User: A loop glycine stands out in an otherwise helical site on this STAS domain-containing protein. How does my nanobody meet it?

Target: MRASLQVSTQVGPGQAVLRLAGDCDEDTEQSLGESLTKVLAQAPPVLEIDLSGLNFGDSSLLHALLRALRAQESRQGRLVLRGPLSSRVRQLFRQSGTMGVFEDCLEEGGNDGSRRSGTTRSAGGSDVGEVAES

Starting nanobody: QVQLQESGGGLVQPGGSLRLSCAASGSISEIYLAGWYRQTPGNQRELVATILSTGKTYYADSLKGRFTISRENAENTVYLQMNSLKPEDTAIYYCKYFVLTPSGKTYEYWGQGTQVTVSS

The two are predicted to dock like this:
Amino acid sequence: MRASLQVSTQVGPGQAVLRLAGDCDEDTEQSLGESLTKVLAQAPPVLEIDLSGLNFGDSSLLHALLRALRAQESRQGRLVLRGPLSSRVRQLFRQSGTMGVFEDCLEEGGNDGSRRSGTTRSAGGSDVGEVAES
Amino acid sequence: QVQLQESGGGLVQPGGSLRLSCAASGSISEIYLAGWYRQTPGNQRELVATILSTGKTYYADSLKGRFTISRENAENTVYLQMNSLKPEDTAIYYCKYFVLTPSGKTYEYWGQGTQVTVSS
Repeated sequence: MRASLQVSTQVGPGQAVLRLAGDCDEDTEQSLGESLTKVLAQAPPVLEIDLSGLNFGDSSLLHALLRALRAQESRQGRLVLRGPLSSRVRQLFRQSGTMGVFEDCLEEGGNDGSRRSGTTRSAGGSDVGEVAES
Repeated sequence: QVQLQESGGGLVQPGGSLRLSCAASGSISEIYLAGWYRQTPGNQRELVATILSTGKTYYADSLKGRFTISRENAENTVYLQMNSLKPEDTAIYYCKYFVLTPSGKTYEYWGQGTQVTVSS
């Protein structure tokens, strides 16, 4: 059996992109973790994690994303999560209580470059992001 | 090996207040993200609030700002202040920690729950 998760990386000046396709679960946790470690070692000012090809994720995905977020925050870098999210990944974020955290990073624009529309919003469609009233 | 224990629950009159706390039994690394959830019989656990190690907070849309999550950085302790309590807040309240180790491994821990009962 070949990996149920495909992970690819592109590192360039000012940005790194980590693309995830398929299913992220405990069986893929090590390979995802290794790829993430290598990308983070490059200290990219912007790290994009492309989730648009991801069909499923569990706590392994959450842990990787939280690790990436913490790493970028600790060096004042930026994390971008590229959507659109599958319904299963979106539900994972809601049920785990991480949706608010990740929606701040989420960009729903496609990864096919610019199709034609010039206007790209940086936030997700529905704004149920932070509900911080403290 | 690590267990979270909630405390501060109990019986309270409508309009009253409670402060829940969550503490670990054992040695844990940094708590990067923590949260409070609640559950009534026959229903799934629902998110109440989450807080990052930076102090940034997130609350479920269904709350009216009556609850405040906070954390004590030096003690790795997380709190939920619940004010203006109503009978519908009656539930078992659970804390949950996402812990990141220096080596980059992550762990997810749930507490055992504390009962909050709001009744006249």

Model: All structures and binding effects here are computed predictions, with no laboratory measurement behind them. Numbering runs sequentially along each chain, not by an antibody scheme.

That glycine, target G97, lies against binder L47 and T50. The binder's CDR2 also reaches target V101 and D104, while CDR1 and CDR3 cover the helix bearing target H63, L66 and R70. Each variant is compared with the template, the best design so far.

User: What is the expected effect of Y32E with F98W?

Model: They are expected to diminish binding, so the template stays. Binder Y32 in CDR1 rests against target L66 and R70, and binder F98 in CDR3 against target L62, H63 and L66. The variant has no reliable placement. Either a charge beside leucine or an oversized ring could be responsible.

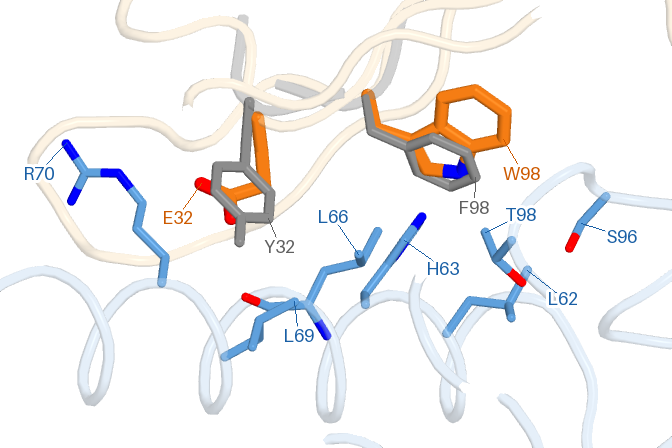
Y32E and F98W are overlaid on the template's pose near target H63, L66 and R70, with old side chains gray, new ones orange and target residues blue. The close-ups each come from a single predicted structure, whose polar contacts are dashed; the text goes by what most predictions agree on, which may be fewer bonds.

User: Does E108R strengthen, weaken or preserve binding?

Model: It weakens it greatly, by this estimate, and is dropped. Binder E108 in CDR3 only grazes target S59 and H63, yet with arginine no dependable complex emerges. Charge reversal may matter, but such faint contacts do not explain the size of the loss.

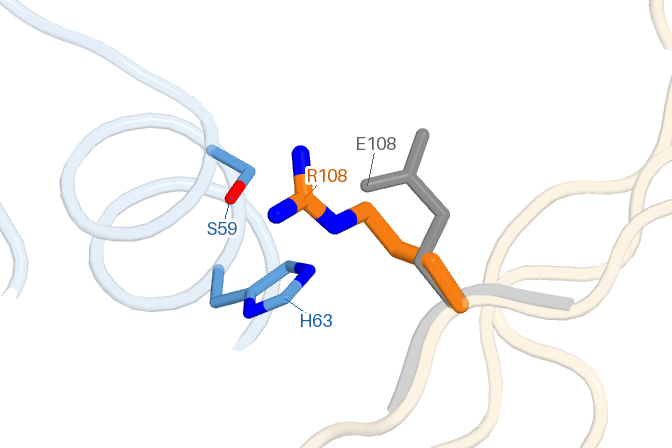
E108R is overlaid on the template's pose beside target S59 and H63.

User: Is L52F with Y107F good or bad news for binding?

Model: Good news, as predicted, and both enter the template. In CDR2, binder F52 keeps leucine's contact with target V101 and also reaches target L69. Binder position 107 makes no lasting contact either way. The pose shifts, bringing binder K56 against target G100 and taking binder L33 off target L66. Neither mutation can be credited alone.

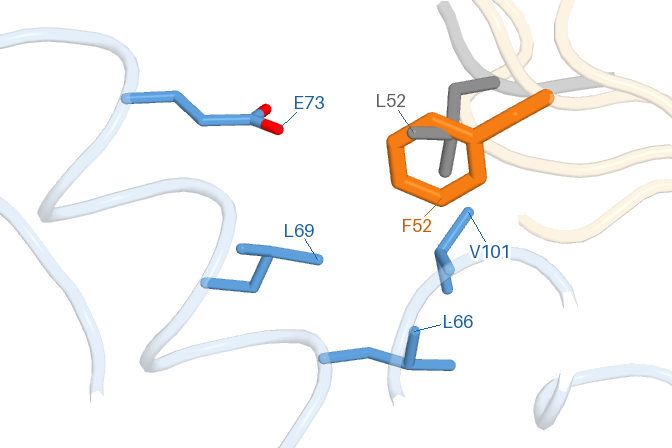
L52F is shown with target L66, L69, E73 and V101.

User: Is complex formation favoured or disfavoured by T50L?

Model: Strongly disfavoured in the prediction, so threonine stays. Binder T50 in CDR2 sits against target G97 and hydrogen-bonds to its backbone, whereas the leucine variant cannot be placed with confidence. Glycine allows a close approach, which probably suits a small polar side chain.

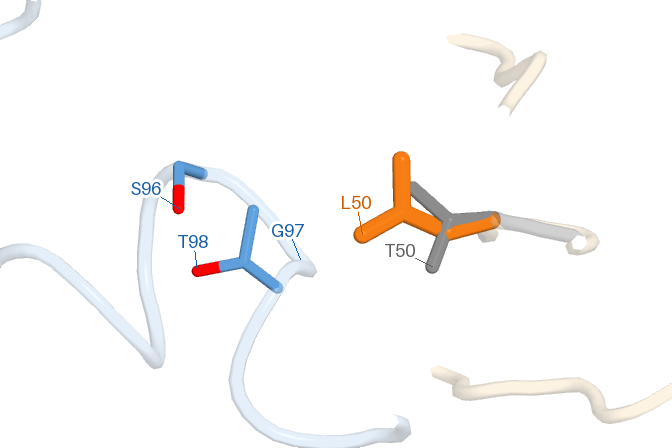
T50L is overlaid on the template's pose beside target S96, G97 and T98.

User: What should I expect from T50K with F98L?

Model: Expect much poorer binding, so neither is kept. Binder T50 gives up the hydroxyl suited to target G97, and binder F98 the ring that meets target H63 and L66. No convincing pose results. Lysine may crowd the loop, though either mutation could do harm.

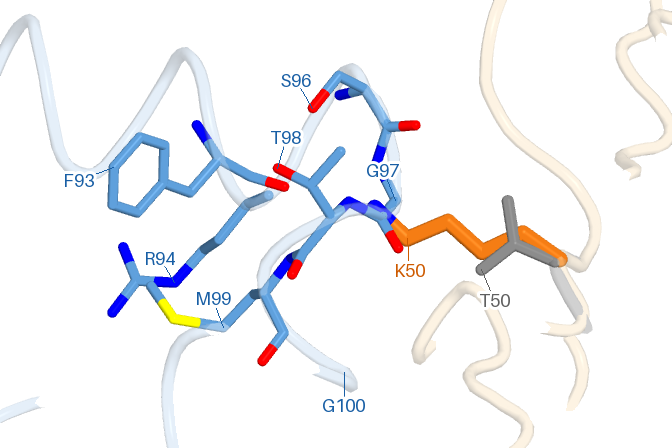
T50K is overlaid on the template's pose near target S96, G97 and T98.

User: What is your best estimate for K56F?

Model: It weakens binding sharply, by this estimate, and is discarded. Binder K56 in CDR2 forms a salt bridge with target D104 and a hydrogen bond to the backbone of target G100. A phenylalanine side chain can make neither, a likely reason the variant finds no clear pose.

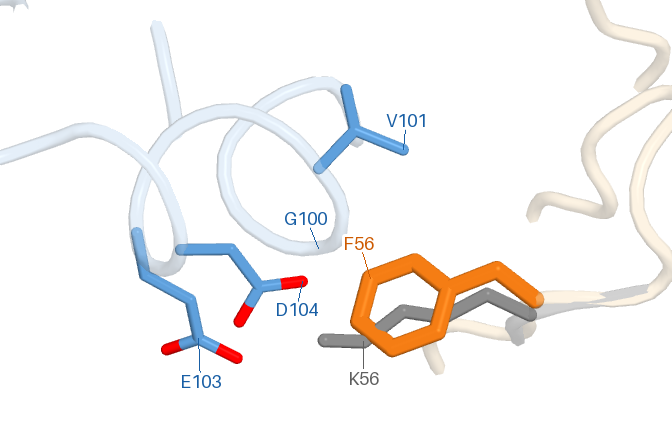
K56F is overlaid on the template's pose near target G100 and D104.

User: Is K56R with F98S good or bad news?

Model: Very bad news for predicted binding, and the template stands. Arginine retains the charge binder K56 offers target D104, but changes its geometry. Serine removes the ring binder F98 lays against target H63 and L66. With no trustworthy pose and both changed together, arginine's own effect remains unknown.

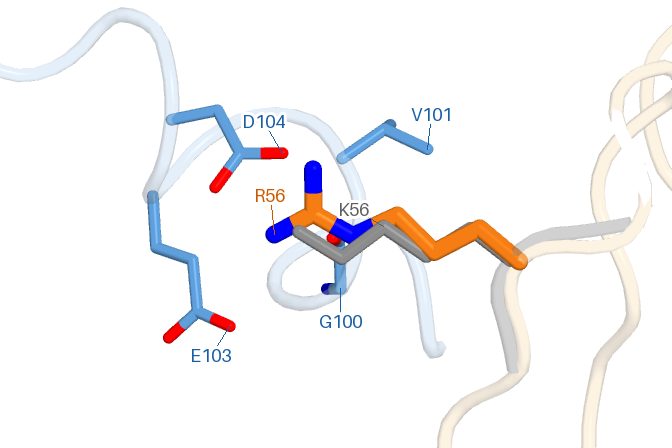
K56R is overlaid on the template's pose near target G100, E103 and D104.

User: Do F52E and T106S favour or disfavour the complex?

Model: They heavily disfavour it, as modelled, and are dropped. Binder E52 still touches target V101, but loses target L69 and brings a negative charge near target E73. In CDR3, binder S106 keeps threonine's contact with target H63 and adds a hydrogen bond. Binder T50 loses its bond to target G97. Repulsion between the glutamates is a plausible cause, though not isolated.

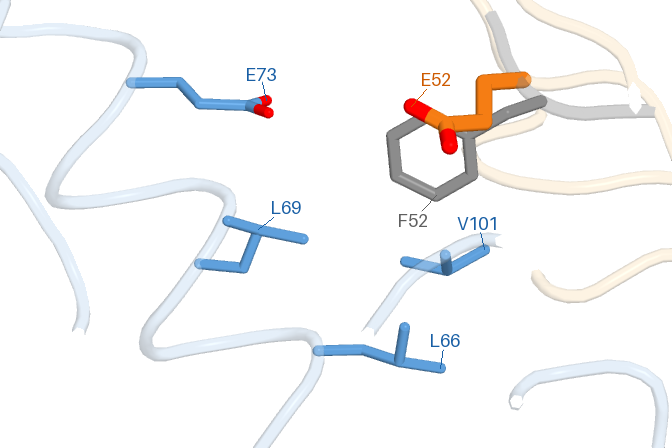
F52E is shown with target L69, E73 and V101.

User: What is the expected effect of L100F with T106I?

Model: They are expected to enhance binding, and both CDR3 mutations join the template. Binder F100 stays against target R67 and R70, giving up leucine's contact with target L66 and a backbone hydrogen bond to R70. Binder I106 extends from target H63 to L66, perhaps covering that hydrophobic surface better. Binder Y32 also gains target L69, and binder E108 bonds to target S59.

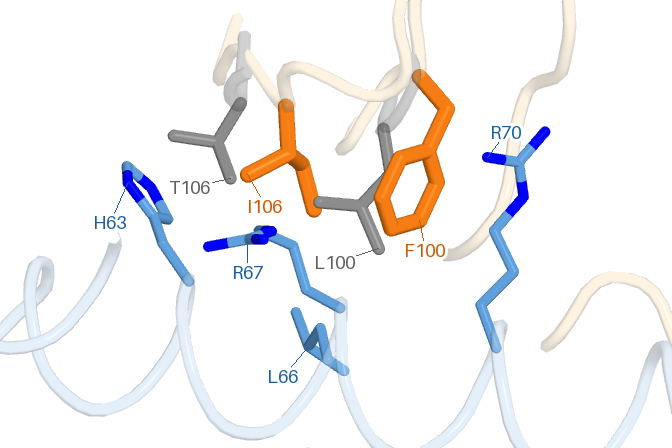
L100F and T106I are shown near target H63, L66, R67 and R70, with the old binder overlaid on the new pose.

User: Do G104A and E108M strengthen, weaken or preserve binding?

Model: They weaken it greatly, by this estimate, and neither is kept. Binder G104 in CDR3 skims target R67 and R70, and alanine skims only R67. Binder E108 now hydrogen-bonds to target S59 and H63, which methionine hardly reaches. Losing those bonds seems the likelier cause.

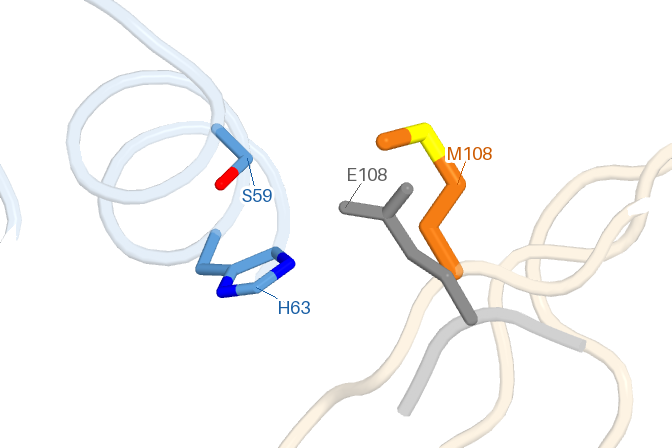
E108M is shown with target S59 and H63.

User: Is the reversal F52L good or bad news?

Model: Good news for predicted binding, so leucine returns to the template. Binder F52 by now touches only target V101, as leucine does too. The pose adjusts: binder L33 and Y58 gain target V101, and binder framework residue Y37 bonds to the backbone of target G97, though binder K56 loses its bond to target G100. The ring appears unnecessary in this setting.

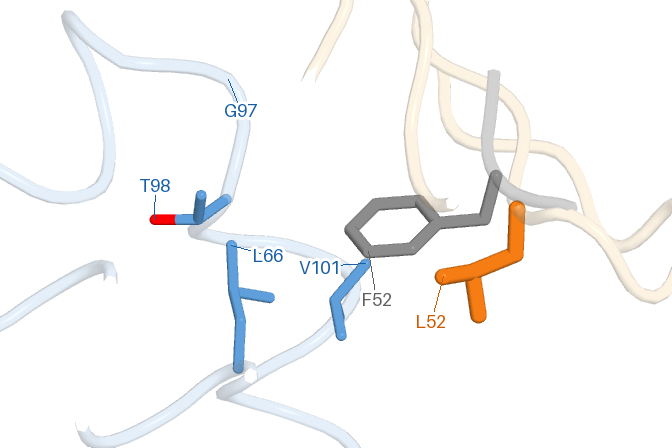
F52L is shown with target L66, G97, T98 and V101.

User: Is complex formation favoured or disfavoured by G104D with E108Y?

Model: Strongly disfavoured, as computed, so the template holds. Binder D104 forms salt bridges with target R67 and R70, where glycine made little contact. Binder Y108, however, loses glutamate's hydrogen bonds to target S59 and H63. The new bridges apparently cannot compensate, or replacing glycine has its own cost.

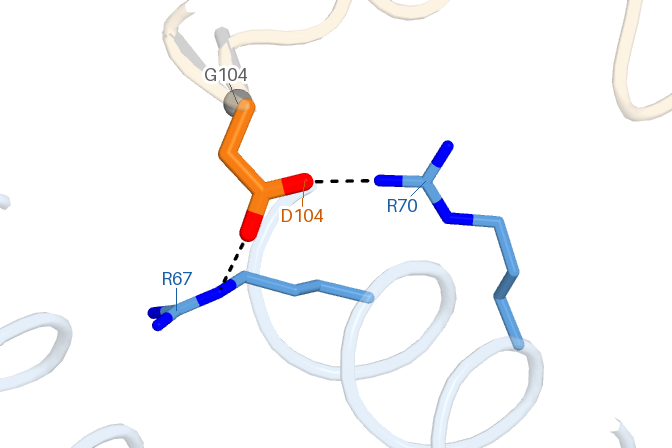
G104D is shown near target R67 and R70, with the old binder overlaid on the new pose.

User: What should I expect from Y32L with L52I?

Model: Expect greatly diminished binding, and no change of template. Binder Y32 spans target L66, L69 and R70 and hydrogen-bonds to target E73, whereas leucine merely brushes L66. Binder I52 keeps the contact with target V101, but the pose moves. The missing ring is the more visible loss, though isoleucine may contribute.

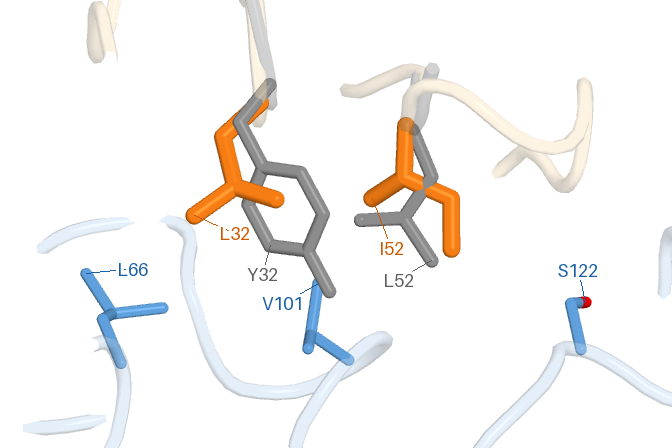
Y32L and L52I are shown near target L66 and V101, with the old binder overlaid on the new pose.

User: What is your best estimate for F98H with I106N?

Model: Much weaker binding, by this estimate, so both are dropped. Binder F98 nestles among target L62, H63, L66 and T98, of which histidine retains only L66. Binder N106 keeps target H63 but loses L66, and the pose shifts. More polar side chains probably suit this leucine-bearing patch poorly.

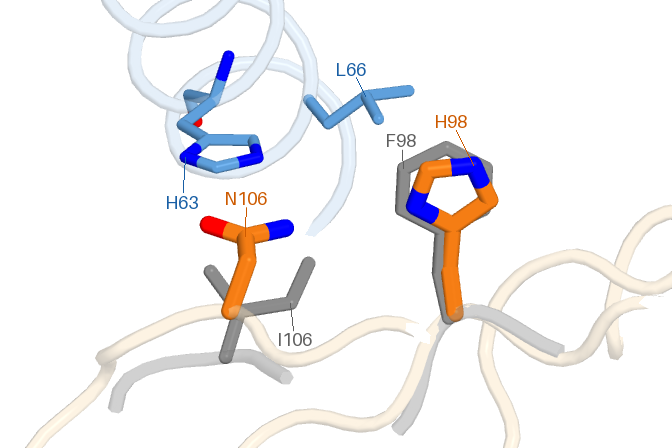
F98H and I106N are shown near target H63 and L66, with the old binder overlaid on the new pose.

User: Is Y32D with Y58S good or bad news?

Model: Very bad news in the prediction, and neither is retained. Binder Y32 covers target L66, L69 and R70, while binder Y58 in CDR2 lies over target G100 and V101 and hydrogen-bonds to target D104. The variant has no credible pose, perhaps because short side chains leave both patches uncovered.

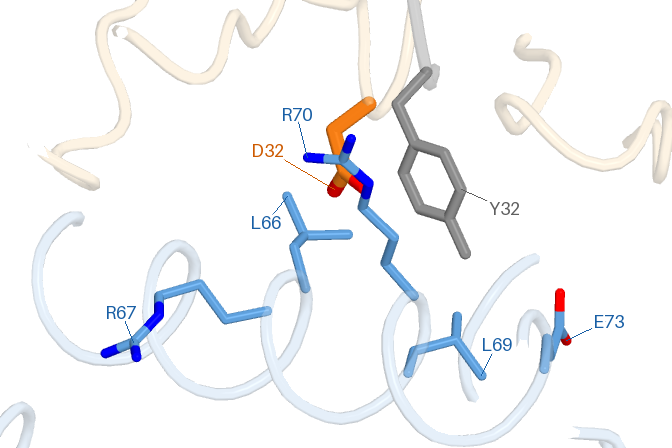
Y32D is shown with target L66, L69, R70 and E73.

User: Do Y32F and F100I favour or disfavour the complex?

Model: They favour it, as modelled, and both enter the template. Binder F32 still covers target L66, L69 and R70 without tyrosine's bond to target E73, suggesting the ring matters more than the hydroxyl. Binder I100 keeps target R70 but releases R67. The pose shifts, and the contacts alone do not explain the gain.

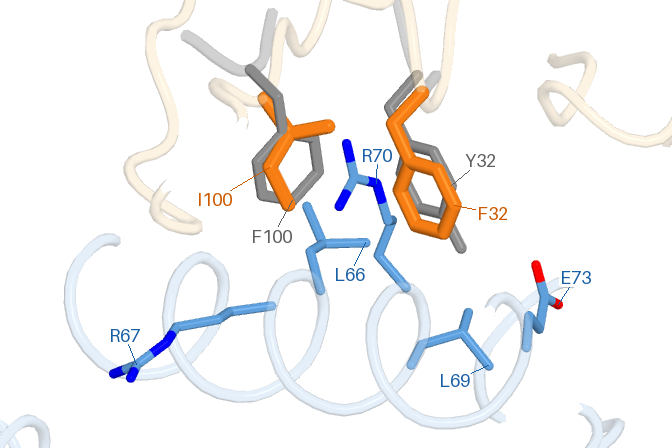
Y32F and F100I are shown with target L66, R67, L69, R70 and E73.

User: What is the expected effect of F98L alone?

Model: It is expected to diminish binding severely, so phenylalanine stays. Binder F98 presses against target L66 and T98, while leucine scarcely reaches L66. As the pose moves, binder L33 leaves target V101 and binder E108 loses its bond to target H63. This isolated mutation suggests that hydrophobicity is insufficient without the ring's size and shape.

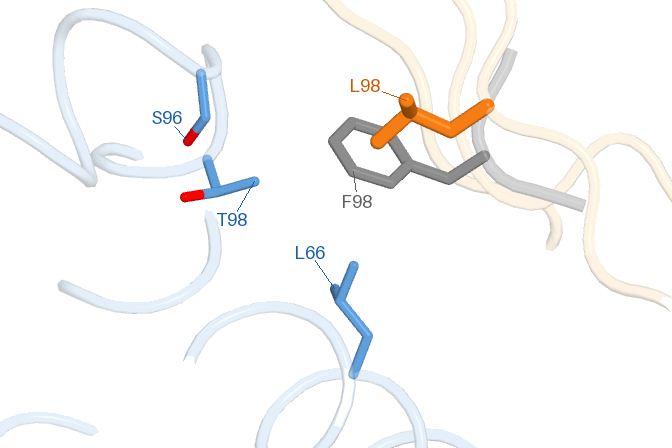
F98L is shown with target L66, S96 and T98.

User: Do I100Y and P102H strengthen, weaken or preserve binding?

Model: They weaken it greatly, by this estimate, and are dropped. Binder Y100 meets target R70 as isoleucine does, while binder H102 loses proline's faint touch there. The pose shifts, and binder K96 gains a bond to the backbone of target S96. These contacts do not explain the loss; proline may help shape CDR3.

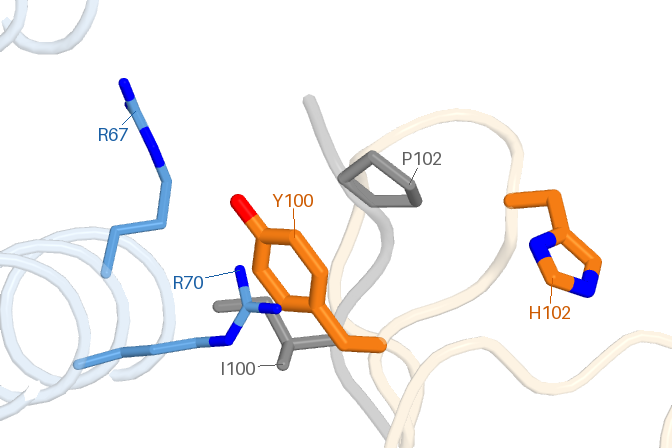
I100Y and P102H are shown near target R67 and R70, with the old binder overlaid on the new pose.

User: Which design is best overall?

Model: The template carrying Y32F, L100I, T106I and Y107F. It is predicted to bind far better than the start, with a confidently modelled interface.

Final nanobody: QVQLQESGGGLVQPGGSLRLSCAASGSISEIFLAGWYRQTPGNQRELVATILSTGKTYYADSLKGRFTISRENAENTVYLQMNSLKPEDTAIYYCKYFVITPSGKIFEYWGQGTQVTVSS

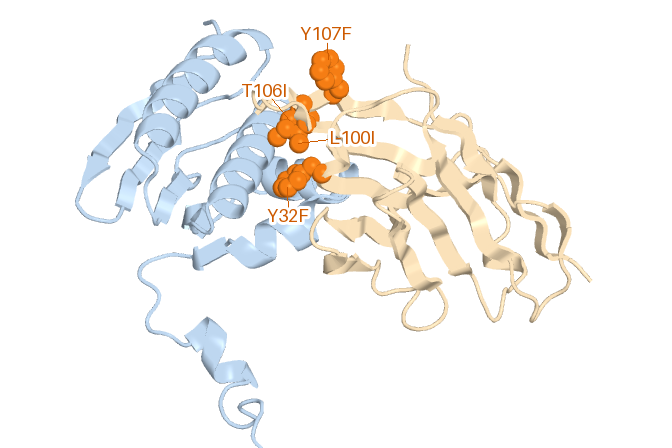
The whole final complex shows the target in pale blue and the binder in pale orange, with side chains that differ from the start as orange spheres.

User: What does this target want from a binder?

Model: The predictions favour hydrophobic cover over target L66, L69 and R70, with phenylalanine at binder positions 32 and 98 and isoleucine at 100 and 106. Of these, only position 98 is tested alone. Around the target's G97 loop they favour small binder T50, with binder Y37 bonding to the backbone, and beside target V101 they favour binder L52.

Polar contacts complete the preferred interface: binder K56 and Y58 meet target D104, and binder E108 meets target H63. Binder E30 also pairs with target R70, though it is never varied.

The predictions argue against bulk at binder position 50, removing the charge at 56, replacing glutamate at 108 and shrinking the ring at 98. Paired mutations also caution against losing the rings at binder positions 32 and 58, or placing an acid at 52 near target E73. Added salt bridges or hydrogen bonds do not ensure better predicted binding when existing contacts are lost.